The target was a tetratricopeptide repeat protein from Erwinia amylovora, and the binder was a nanobody.

Target sequence: SGQDSMLPLAKSLFQHLLKQDDRNSELWLKLSGLYNMAHDLAREERCLQNAIQRDAANAVNILRMATVYSHTGRLEEAKALCQKALKGQLSAI
Starting nanobody, the first incumbent: QVQLAESGGGLVQPGGSLRLSCSASGGIDSLDVIGWYRQAPGKQRELVASILIRGSGTTNYADSVKGRFTISRDNVEKRVYLEMNNLKPEDTAVYYCNAERRVYEYWGQGTQVTVSS

Predicted starting complex, target first:
């Protein structure tokens, strides 16, 4: 359908932008959203790994990865990730 | 540049099994994700299964194949397999191995799977 044909175009755009700047956390996060919509948990996780690596304290990245960890039974890893983000947030105050 | 090679396709009766294999030039260990897509005539290419290579080993499956297909990594042979069981005529398609490394995506040439009586 029309929505299905737009997902490959959007994906190609984000991949192109990441080829120019693969250190941009927000681009990795947006690409993870496309993989979430495509129901590809493995590729979603990969993109979130890259997003977190570039912006470890960003709550949106953390919550998205915690959801992925929950779906794969890795609740202790999700907890640790959230605790680390909260510690970084408090340090910045 | 990564070159992907598929093998294991063929003709099988309904209820039968096939195992597809994907290998990569330079080996699979440097890749981030490997997956299988399929495309039937007149239909859009669709995700079948994927496996996270760099990291946890997270696997993912399309609803239509859950419980029948298994994606796995063989660390000795350095291959990714798609084990397809209880095959149905609607599984008939060209199956493509796909891989990502960093920002780059790679596709194999495809292998035909035909499920017919």
């Amino acid at each position: 359908s029309g929505q299905d044909s737009m997902l490959p175009l959007a994906k190609s755009l984000f991949q192109h932008l990441l080829k120019q700047d693969d250190r941009n956390s927000e681009l990795w996060l947006k690409l993870s959203g496309l993989y979430n919509m495509a129901h590809d948990l493995a590729r979603e996780e990969r993109c979130l790994q890259n997003a977190i690596q570039r912006d470890a304290a960003n709550a949106v990245n953390i919550l998205r990865m915690a959801t992925v960890y929950s779906h794969t039974g890795r609740l202790e890893e999700a907890k640790a990730l959230c605790q680390k983000a909260l510690k970084g947030q408090l340090s910045a105050i | 540049q990564v070159q992907l090679a598929e093998s294991g396709g063929g003709l099988v009766q309904p209820g039968g099994s096939l195992r597809l294999s994907c290998s990569a030039s330079g080996g699979i260990d440097s890749l981030d994700v490997i997956g299988w897509y399929r495309q039937a005539p007149g239909k859009q290419r669709e995700l079948v299964a994927s496996i996270l290579i760099r990291g946890s080993g997270t696997t993912n499956y399309a609803d239509s194949v859950k419980g029948r297909f298994t994606i796995s990594r063989d660390n000795v042979e350095k291959r990714v397999y798609l084990e397809m069981n209880n095959l149905k005529p609607e599984d008939t398609a060209v199956y493509y191995c796909n891989a990502e490394r960093r920002v780059y995506e790679y596709w194999g040439q495809g292998t035909q799977v035909t499920v017919s009586s």

Every structure and every binding outcome here was computed; nobody has measured these affinities in the laboratory.

## L52G

With L52G, a mutation in CDR2, the hold of the binder on the target was predicted to loosen. The binder's Leu52 had packed on the target's Glu45 and Arg46, while Gly52 only grazed Ala42. The likely reason is size: glycine has no side chain with which to cover those residues. The incumbent kept Leu52.

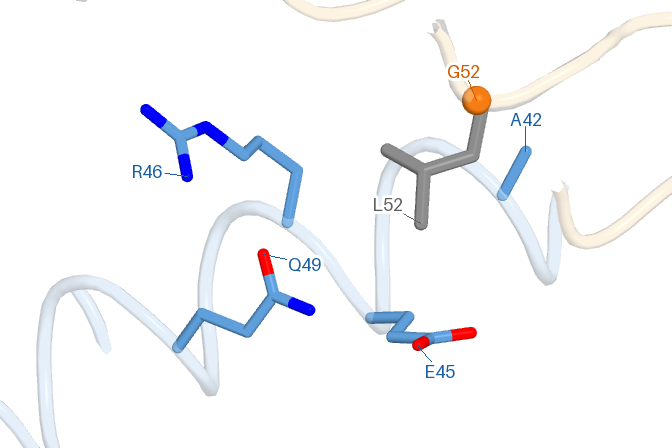
Close-up of L52G, with the old side chain in gray, the new one in orange, and the target's Ala42, Glu45, Arg46 and Gln49 in blue. In every panel, a dashed line is a polar contact in that particular model; only those that persist from model to model count as bonds in the text.

## S50K/G55Y

Variant S50K/G55Y, also in CDR2, had a predicted target affinity far lower than the incumbent's. Ser50 had hydrogen-bonded to the target's Asp40, and Gly55 had made slight contact with Gln49. The model could not settle the variant into a dependable position, so its new contacts can't be read. Tyrosine's bulk at 55 may have been part of the trouble, but the two mutations weren't separated. Neither was kept.

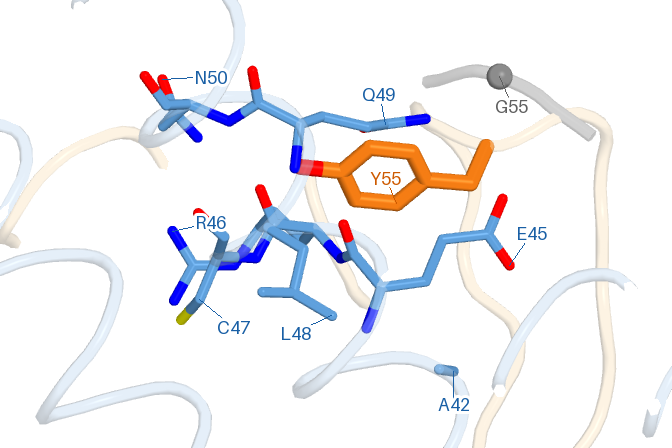
Close-up of G55Y, with the variant laid onto the earlier design's pose, near the target's Glu45, Arg46 and Gln49.

## V103R

What was modeled here was V103R, in CDR3, and it appeared to impair predicted binding badly. Val103 had packed on the target's Leu18, Lys19 and Trp28. With arginine there, no placement was trustworthy. A plausible reason is that a positive charge suits neither the nonpolar neighbors nor Lys19. The incumbent stayed as it was.

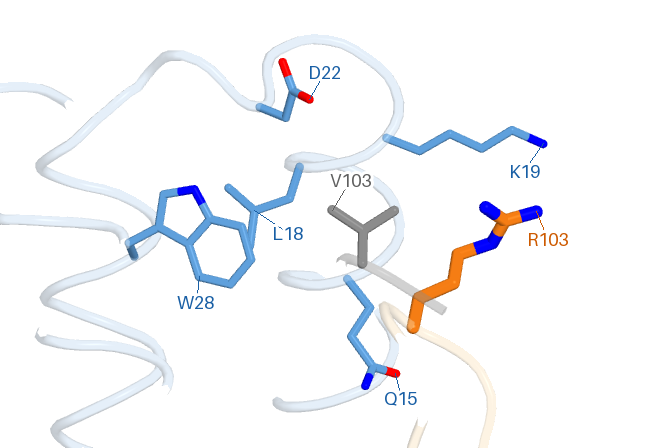
Close-up of V103R, with the target's Leu18, Lys19 and Trp28 among the residues drawn.

## D32Y/T58S/N98D

The thing to know about D32Y/T58S/N98D, one mutation in each CDR, is that it was predicted to weaken the interaction with the target severely. In the incumbent, Asp32 packed on Arg46, Thr58 packed on Leu41 and hydrogen-bonded to Glu45, and Asn98 hydrogen-bonded to Arg43. The variant's pose was too uncertain to show what replaced them. Losing a negative charge beside Arg46 may have hurt, though three mutations together leave the blame unassigned. All three were dropped.

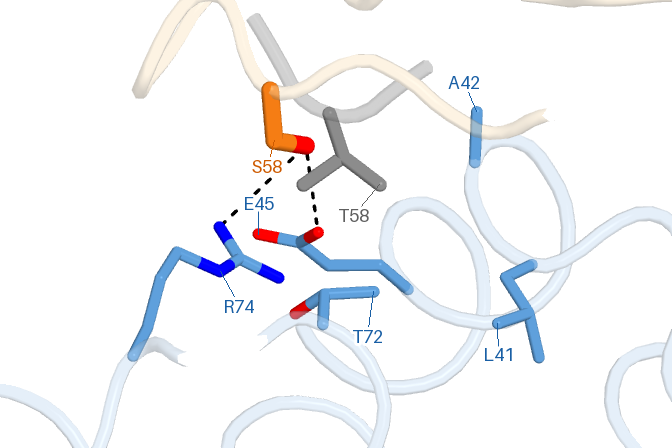
Close-up of T58S, with the target's Leu41, Ala42 and Glu45 among the residues drawn.

## G35D/L52S/R102Y

G35D/L52S/R102Y on the binder: predicted binding was far down versus the incumbent. These positions sit in CDR1, CDR2 and CDR3. Gly35 had only brushed Arg43, Leu52 had packed on Glu45 and Arg46, and Arg102 had hydrogen-bonded to Arg46 through its own backbone. Again the model gave no reliable pose. Serine is smaller and more polar than leucine, which may have cost packing at 52, but the shares of the other two are unknown. The incumbent was unchanged.

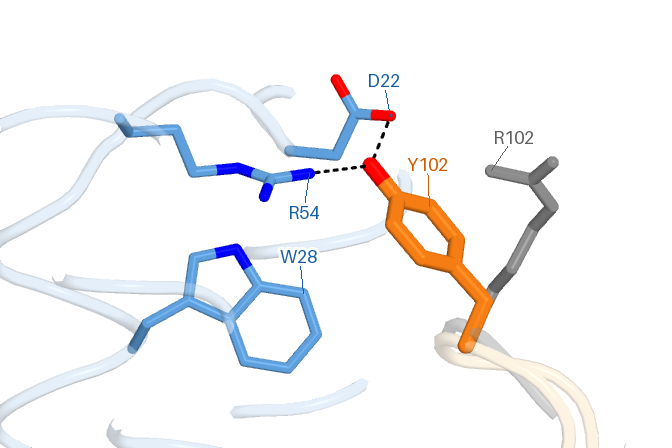
Close-up of R102Y, with the target's Asp22, Trp28 and Arg54.

## S50M/R102I

With S50M/R102I, in CDR2 and CDR3, the binder's predicted hold on the target was about unchanged. Met50 gave up the hydrogen bond to Asp40 and packed on Ala42 and Arg43 instead. Ile102 kept the backbone hydrogen bond to Arg46 and added packing on Trp28. Nonpolar contact probably offset the lost polar one. With no gain predicted, the incumbent kept Ser50 and Arg102.

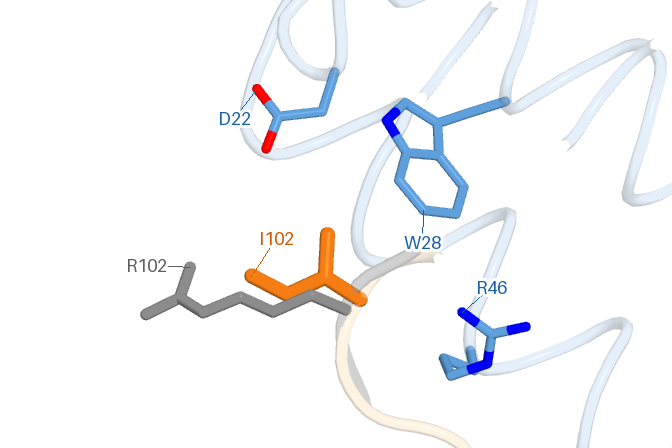
Close-up of R102I, with the target's Asp22, Trp28 and Arg46.

## D32Y/T58I

Variant D32Y/T58I, in CDR1 and CDR2, had a lower predicted target affinity than the incumbent. Tyr32 still packed on the target's Arg46. Ile58 packed on Ala42 and Thr72, but no longer hydrogen-bonded to Glu45 as Thr58 had. Isoleucine's side chain cannot make that bond, a likely part of the cost, though D32Y may have contributed. Both mutations were left behind.

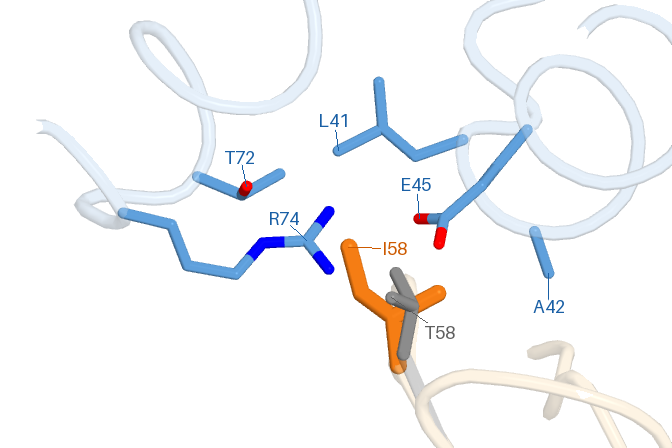
Close-up of T58I, with the target's Leu41, Ala42, Glu45, Thr72 and Arg74.

## R102E/V103E

What was modeled next was R102E/V103E, neighbors in CDR3, and it appeared to impair predicted binding. Glu102 formed a salt bridge with the target's Arg54, and Glu103 still packed on Leu18 and Lys19, but lost Trp28. Both glutamates also lay near the target's Asp22. Repulsion between negative charges probably outweighed the new salt bridge. The incumbent kept Arg102 and Val103.

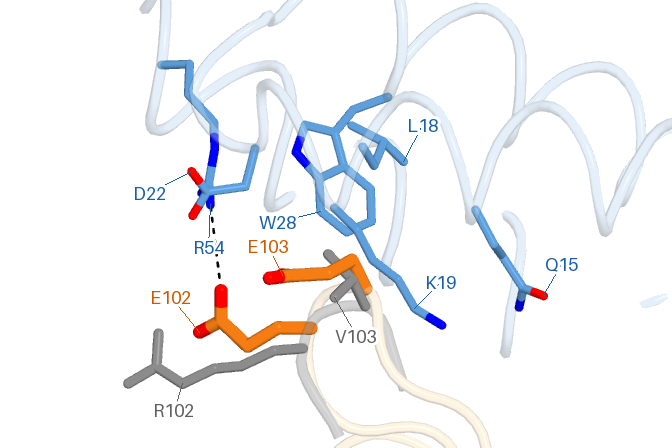
Close-up of V103E and R102E, with the target's Leu18, Lys19, Asp22, Trp28 and Arg54 among the residues drawn.

## R54K/E100L

The thing to know about R54K/E100L, in CDR2 and CDR3, is that it was predicted to strengthen the interaction with the target. Lys54 packed on Arg46, despite their like charges, and its backbone hydrogen-bonded to Gln49. Leu100 kept the packing on Arg43 but gave up Glu100's hydrogen bond to Tyr35 and its salt bridges to Arg43 and Arg46. Elsewhere, Val103 gained a backbone hydrogen bond to Gln15. Added contacts may have repaid the lost charge pairs, but the credit can't be divided. Both mutations were carried forward in a new incumbent.

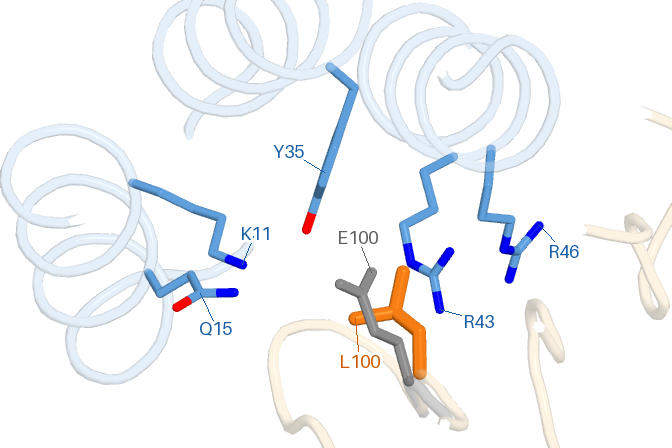
Close-up of E100L, with the target's Lys11, Gln15, Tyr35, Arg43 and Arg46.

## D32L/N98D/V103L

D32L/N98D/V103L on the binder: predicted binding was far down versus the incumbent. Asp32, in CDR1, had by now both packed on Arg46 and formed a salt bridge with it. In CDR3, Asn98 hydrogen-bonded to Arg43, and Val103 packed on Gln15, Leu18, Lys19 and Trp28. The variant had no dependable pose. Leucine cannot pair with Arg46's charge, one likely loss among three mutations. None was kept.

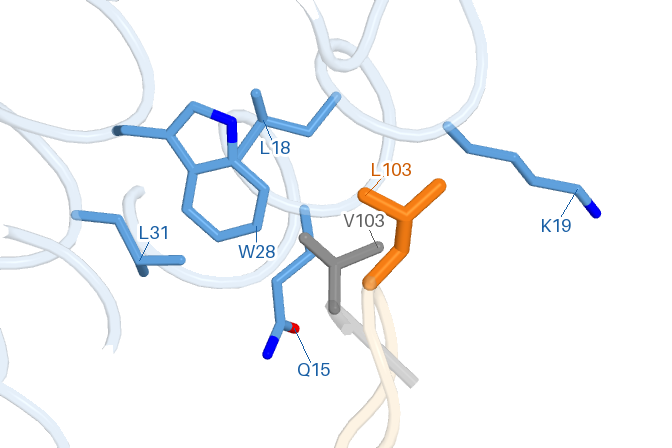
Close-up of V103L, with the target's Gln15, Leu18, Lys19, Trp28 and Leu31.

## L52I/R102H/Y104H

With L52I/R102H/Y104H, one mutation in CDR2 and two in CDR3, the binder's predicted hold loosened greatly. Ile52 packed on Ala42 and Glu45 but lost Arg46. His102 still touched Asp22 and Trp28, with a hydrogen bond to Asp22 in place of Arg102's salt bridge. His104 packed on Lys19, as Tyr104 had. Lys54 also lost its contacts with Arg46 and Gln49. The weaker charge pairing at 102 may have mattered, but nothing isolates it. The incumbent stood.

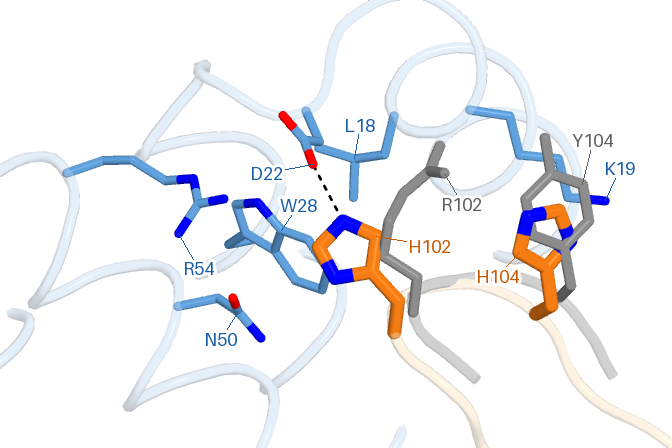
Close-up of R102H and Y104H, with the target's Leu18, Lys19, Asp22 and Trp28 among the residues drawn.

## R101V

Variant R101V, a single mutation in CDR3, had a higher predicted target affinity than the incumbent. Neither Arg101 nor Val101 held a steady contact with the target. The one recorded gain was elsewhere: the binder's Tyr37, in the framework, hydrogen-bonded to Arg43. The contacts don't really explain the improvement. Val101 was carried forward, joining Lys54 and Leu100.

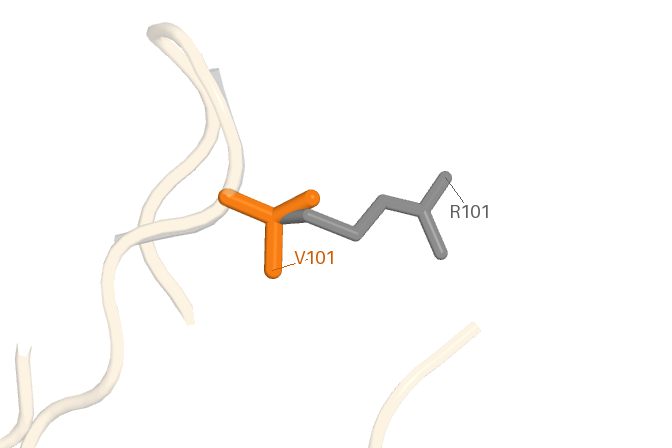
Close-up of R101V, with no target residue close enough to be drawn.

## K54R/L100E

What was modeled in this case was K54R/L100E, which restored the starting residues at both positions, and it appeared to impair predicted binding. Arg54 still packed on Arg46 but lost the backbone hydrogen bond to Gln49. Glu100 regained a hydrogen bond to Tyr35 and a salt bridge with Arg43, while Tyr37 lost its bond to Arg43. The regained polar contacts evidently didn't compensate in the model. The incumbent kept Lys54 and Leu100.

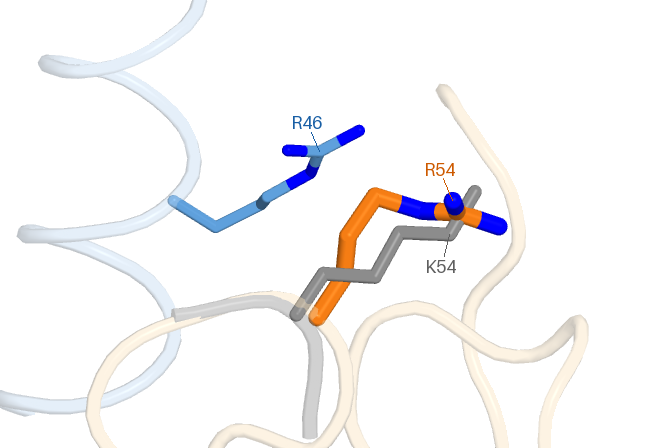
Close-up of K54R, with the target's Arg46.

## S50G/L52P/Y104H

The thing to know about S50G/L52P/Y104H, two mutations in CDR2 and one in CDR3, is that it was predicted to weaken the interaction with the target. Gly50 lost the hydrogen bond to Asp40, and Pro52 scarcely met Ala42 where Leu52 had packed on Glu45 and Arg46. His104 still packed on Lys19. Ser56 gained hydrogen bonds to Gln49, apparently too little to make up for the smaller side chains at 50 and 52. All three mutations were dropped.

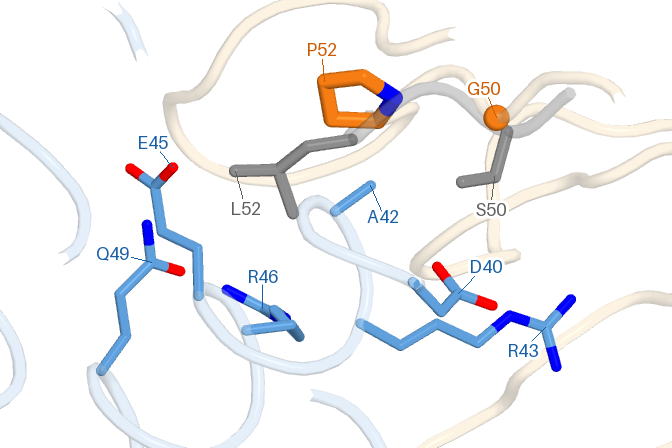
Close-up of L52P and S50G, with the target's Asp40, Ala42, Glu45 and Arg46 among the residues drawn.

## G35S/G55P/N98S

G35S/G55P/N98S on the binder, one mutation per CDR: predicted binding was up versus the incumbent. Ser35 hydrogen-bonded to the target's Asp40 and Arg43, where Gly35 had barely reached Arg43. Pro55 packed on Gln49. Ser98 kept Asn98's hydrogen bond to Arg43 and added one from its backbone. Lys54 lost its packing on Arg46. Small side chains that add contact may explain the gain, though it belongs to the trio. All three were carried forward.

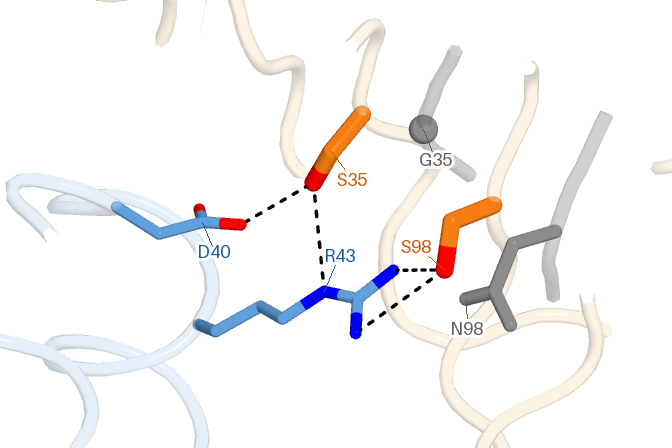
Close-up of G35S and N98S, with the target's Asp40 and Arg43.

## D32N/I51P/S98V

With D32N/I51P/S98V, again one mutation per CDR, the binder's predicted hold on the target loosened greatly, and the pose shifted. Asn32 kept only a backbone hydrogen bond to Arg46, without Asp32's salt bridge. Pro51, like Ile51, made only minor contact. Val98 lost both hydrogen bonds to Arg43; its side chain is nonpolar and can't replace the serine's. The separate costs are unknown, and the incumbent stayed.

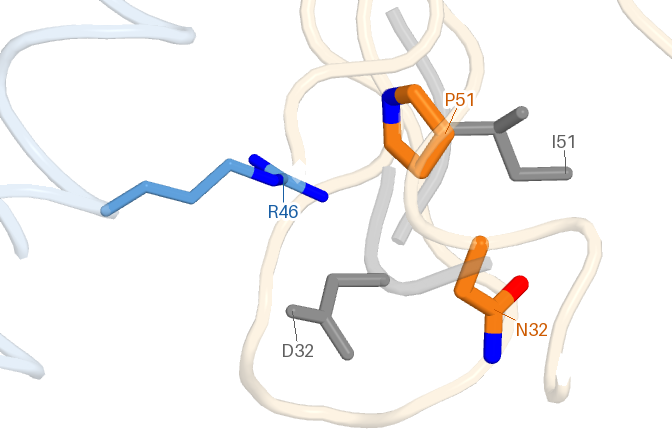
Close-up of D32N and I51P, with the old binder laid onto the new pose, near the target's Arg46.

## V33I

Variant V33I, a single mutation in CDR1, had a predicted target affinity far below the incumbent's. Ile33 still packed on Ala42 and Arg43, just as Val33 had. Nearby, however, Ser35 and Tyr37 lost their contacts with Asp40. Isoleucine's slightly larger side chain may have disturbed them, although the contacts don't fully account for so large a drop. Val33 stayed.

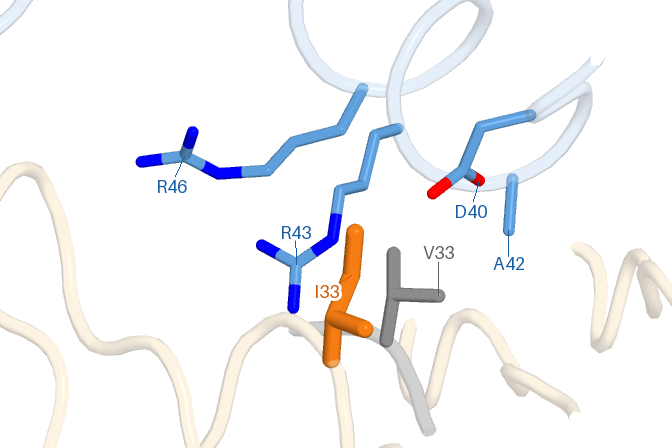
Close-up of V33I, with the target's Asp40, Ala42, Arg43 and Arg46.

## The overall best

The last incumbent, carrying G35S/R54K/G55P/N98S/E100L/R101V, was the best design overall, with predicted binding far stronger than the start's.

Final binder sequence: QVQLAESGGGLVQPGGSLRLSCSASGGIDSLDVISWYRQAPGKQRELVASILIKPSGTTNYADSVKGRFTISRDNVEKRVYLEMNNLKPEDTAVYYCSALVRVYEYWGQGTQVTVSS

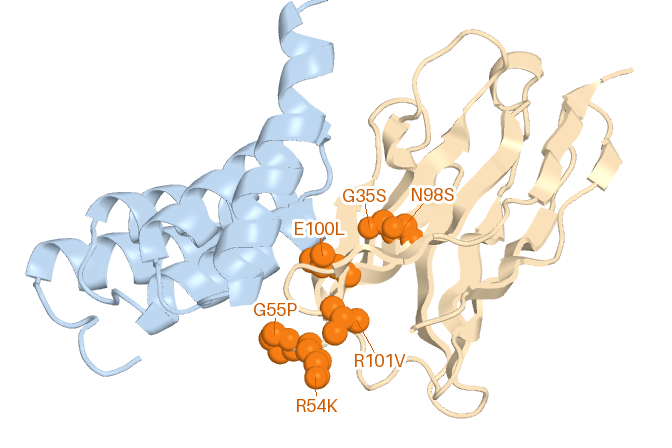
The whole final complex, with the target in pale blue, the binder in pale orange, and the side chains that differ from the start as orange spheres.

## What this target wants from a binder

The predictions favor a negative charge at 32, facing the target's Arg46; tyrosine, leucine and asparagine there appeared only in losing combinations. They favor leucine at 52, over Glu45 and Arg46: glycine alone was worse, and serine, isoleucine and proline fared no better in company. Valine is favored at 33 and at 103, where it meets Leu18, Lys19 and Trp28. Arginine at 103 was strongly disfavored.

Around Asp40 and Arg43, small polar residues at 35, 50 and 98 look suitable, though methionine at 50 was tolerated alongside R102I. Threonine at 58 can both pack and hydrogen-bond to Glu45. Lysine at 54 with leucine at 100 beat arginine with glutamate in both directions, but only as a pair. Proline at 55 came in with a winning trio, and valine at 101 helped alone, for reasons the contacts leave open.

What to avoid, on these predictions, is negative charge near Asp22, positive charge at 103, and trimming the side chain at 52. Even a small enlargement at 33 is a risk.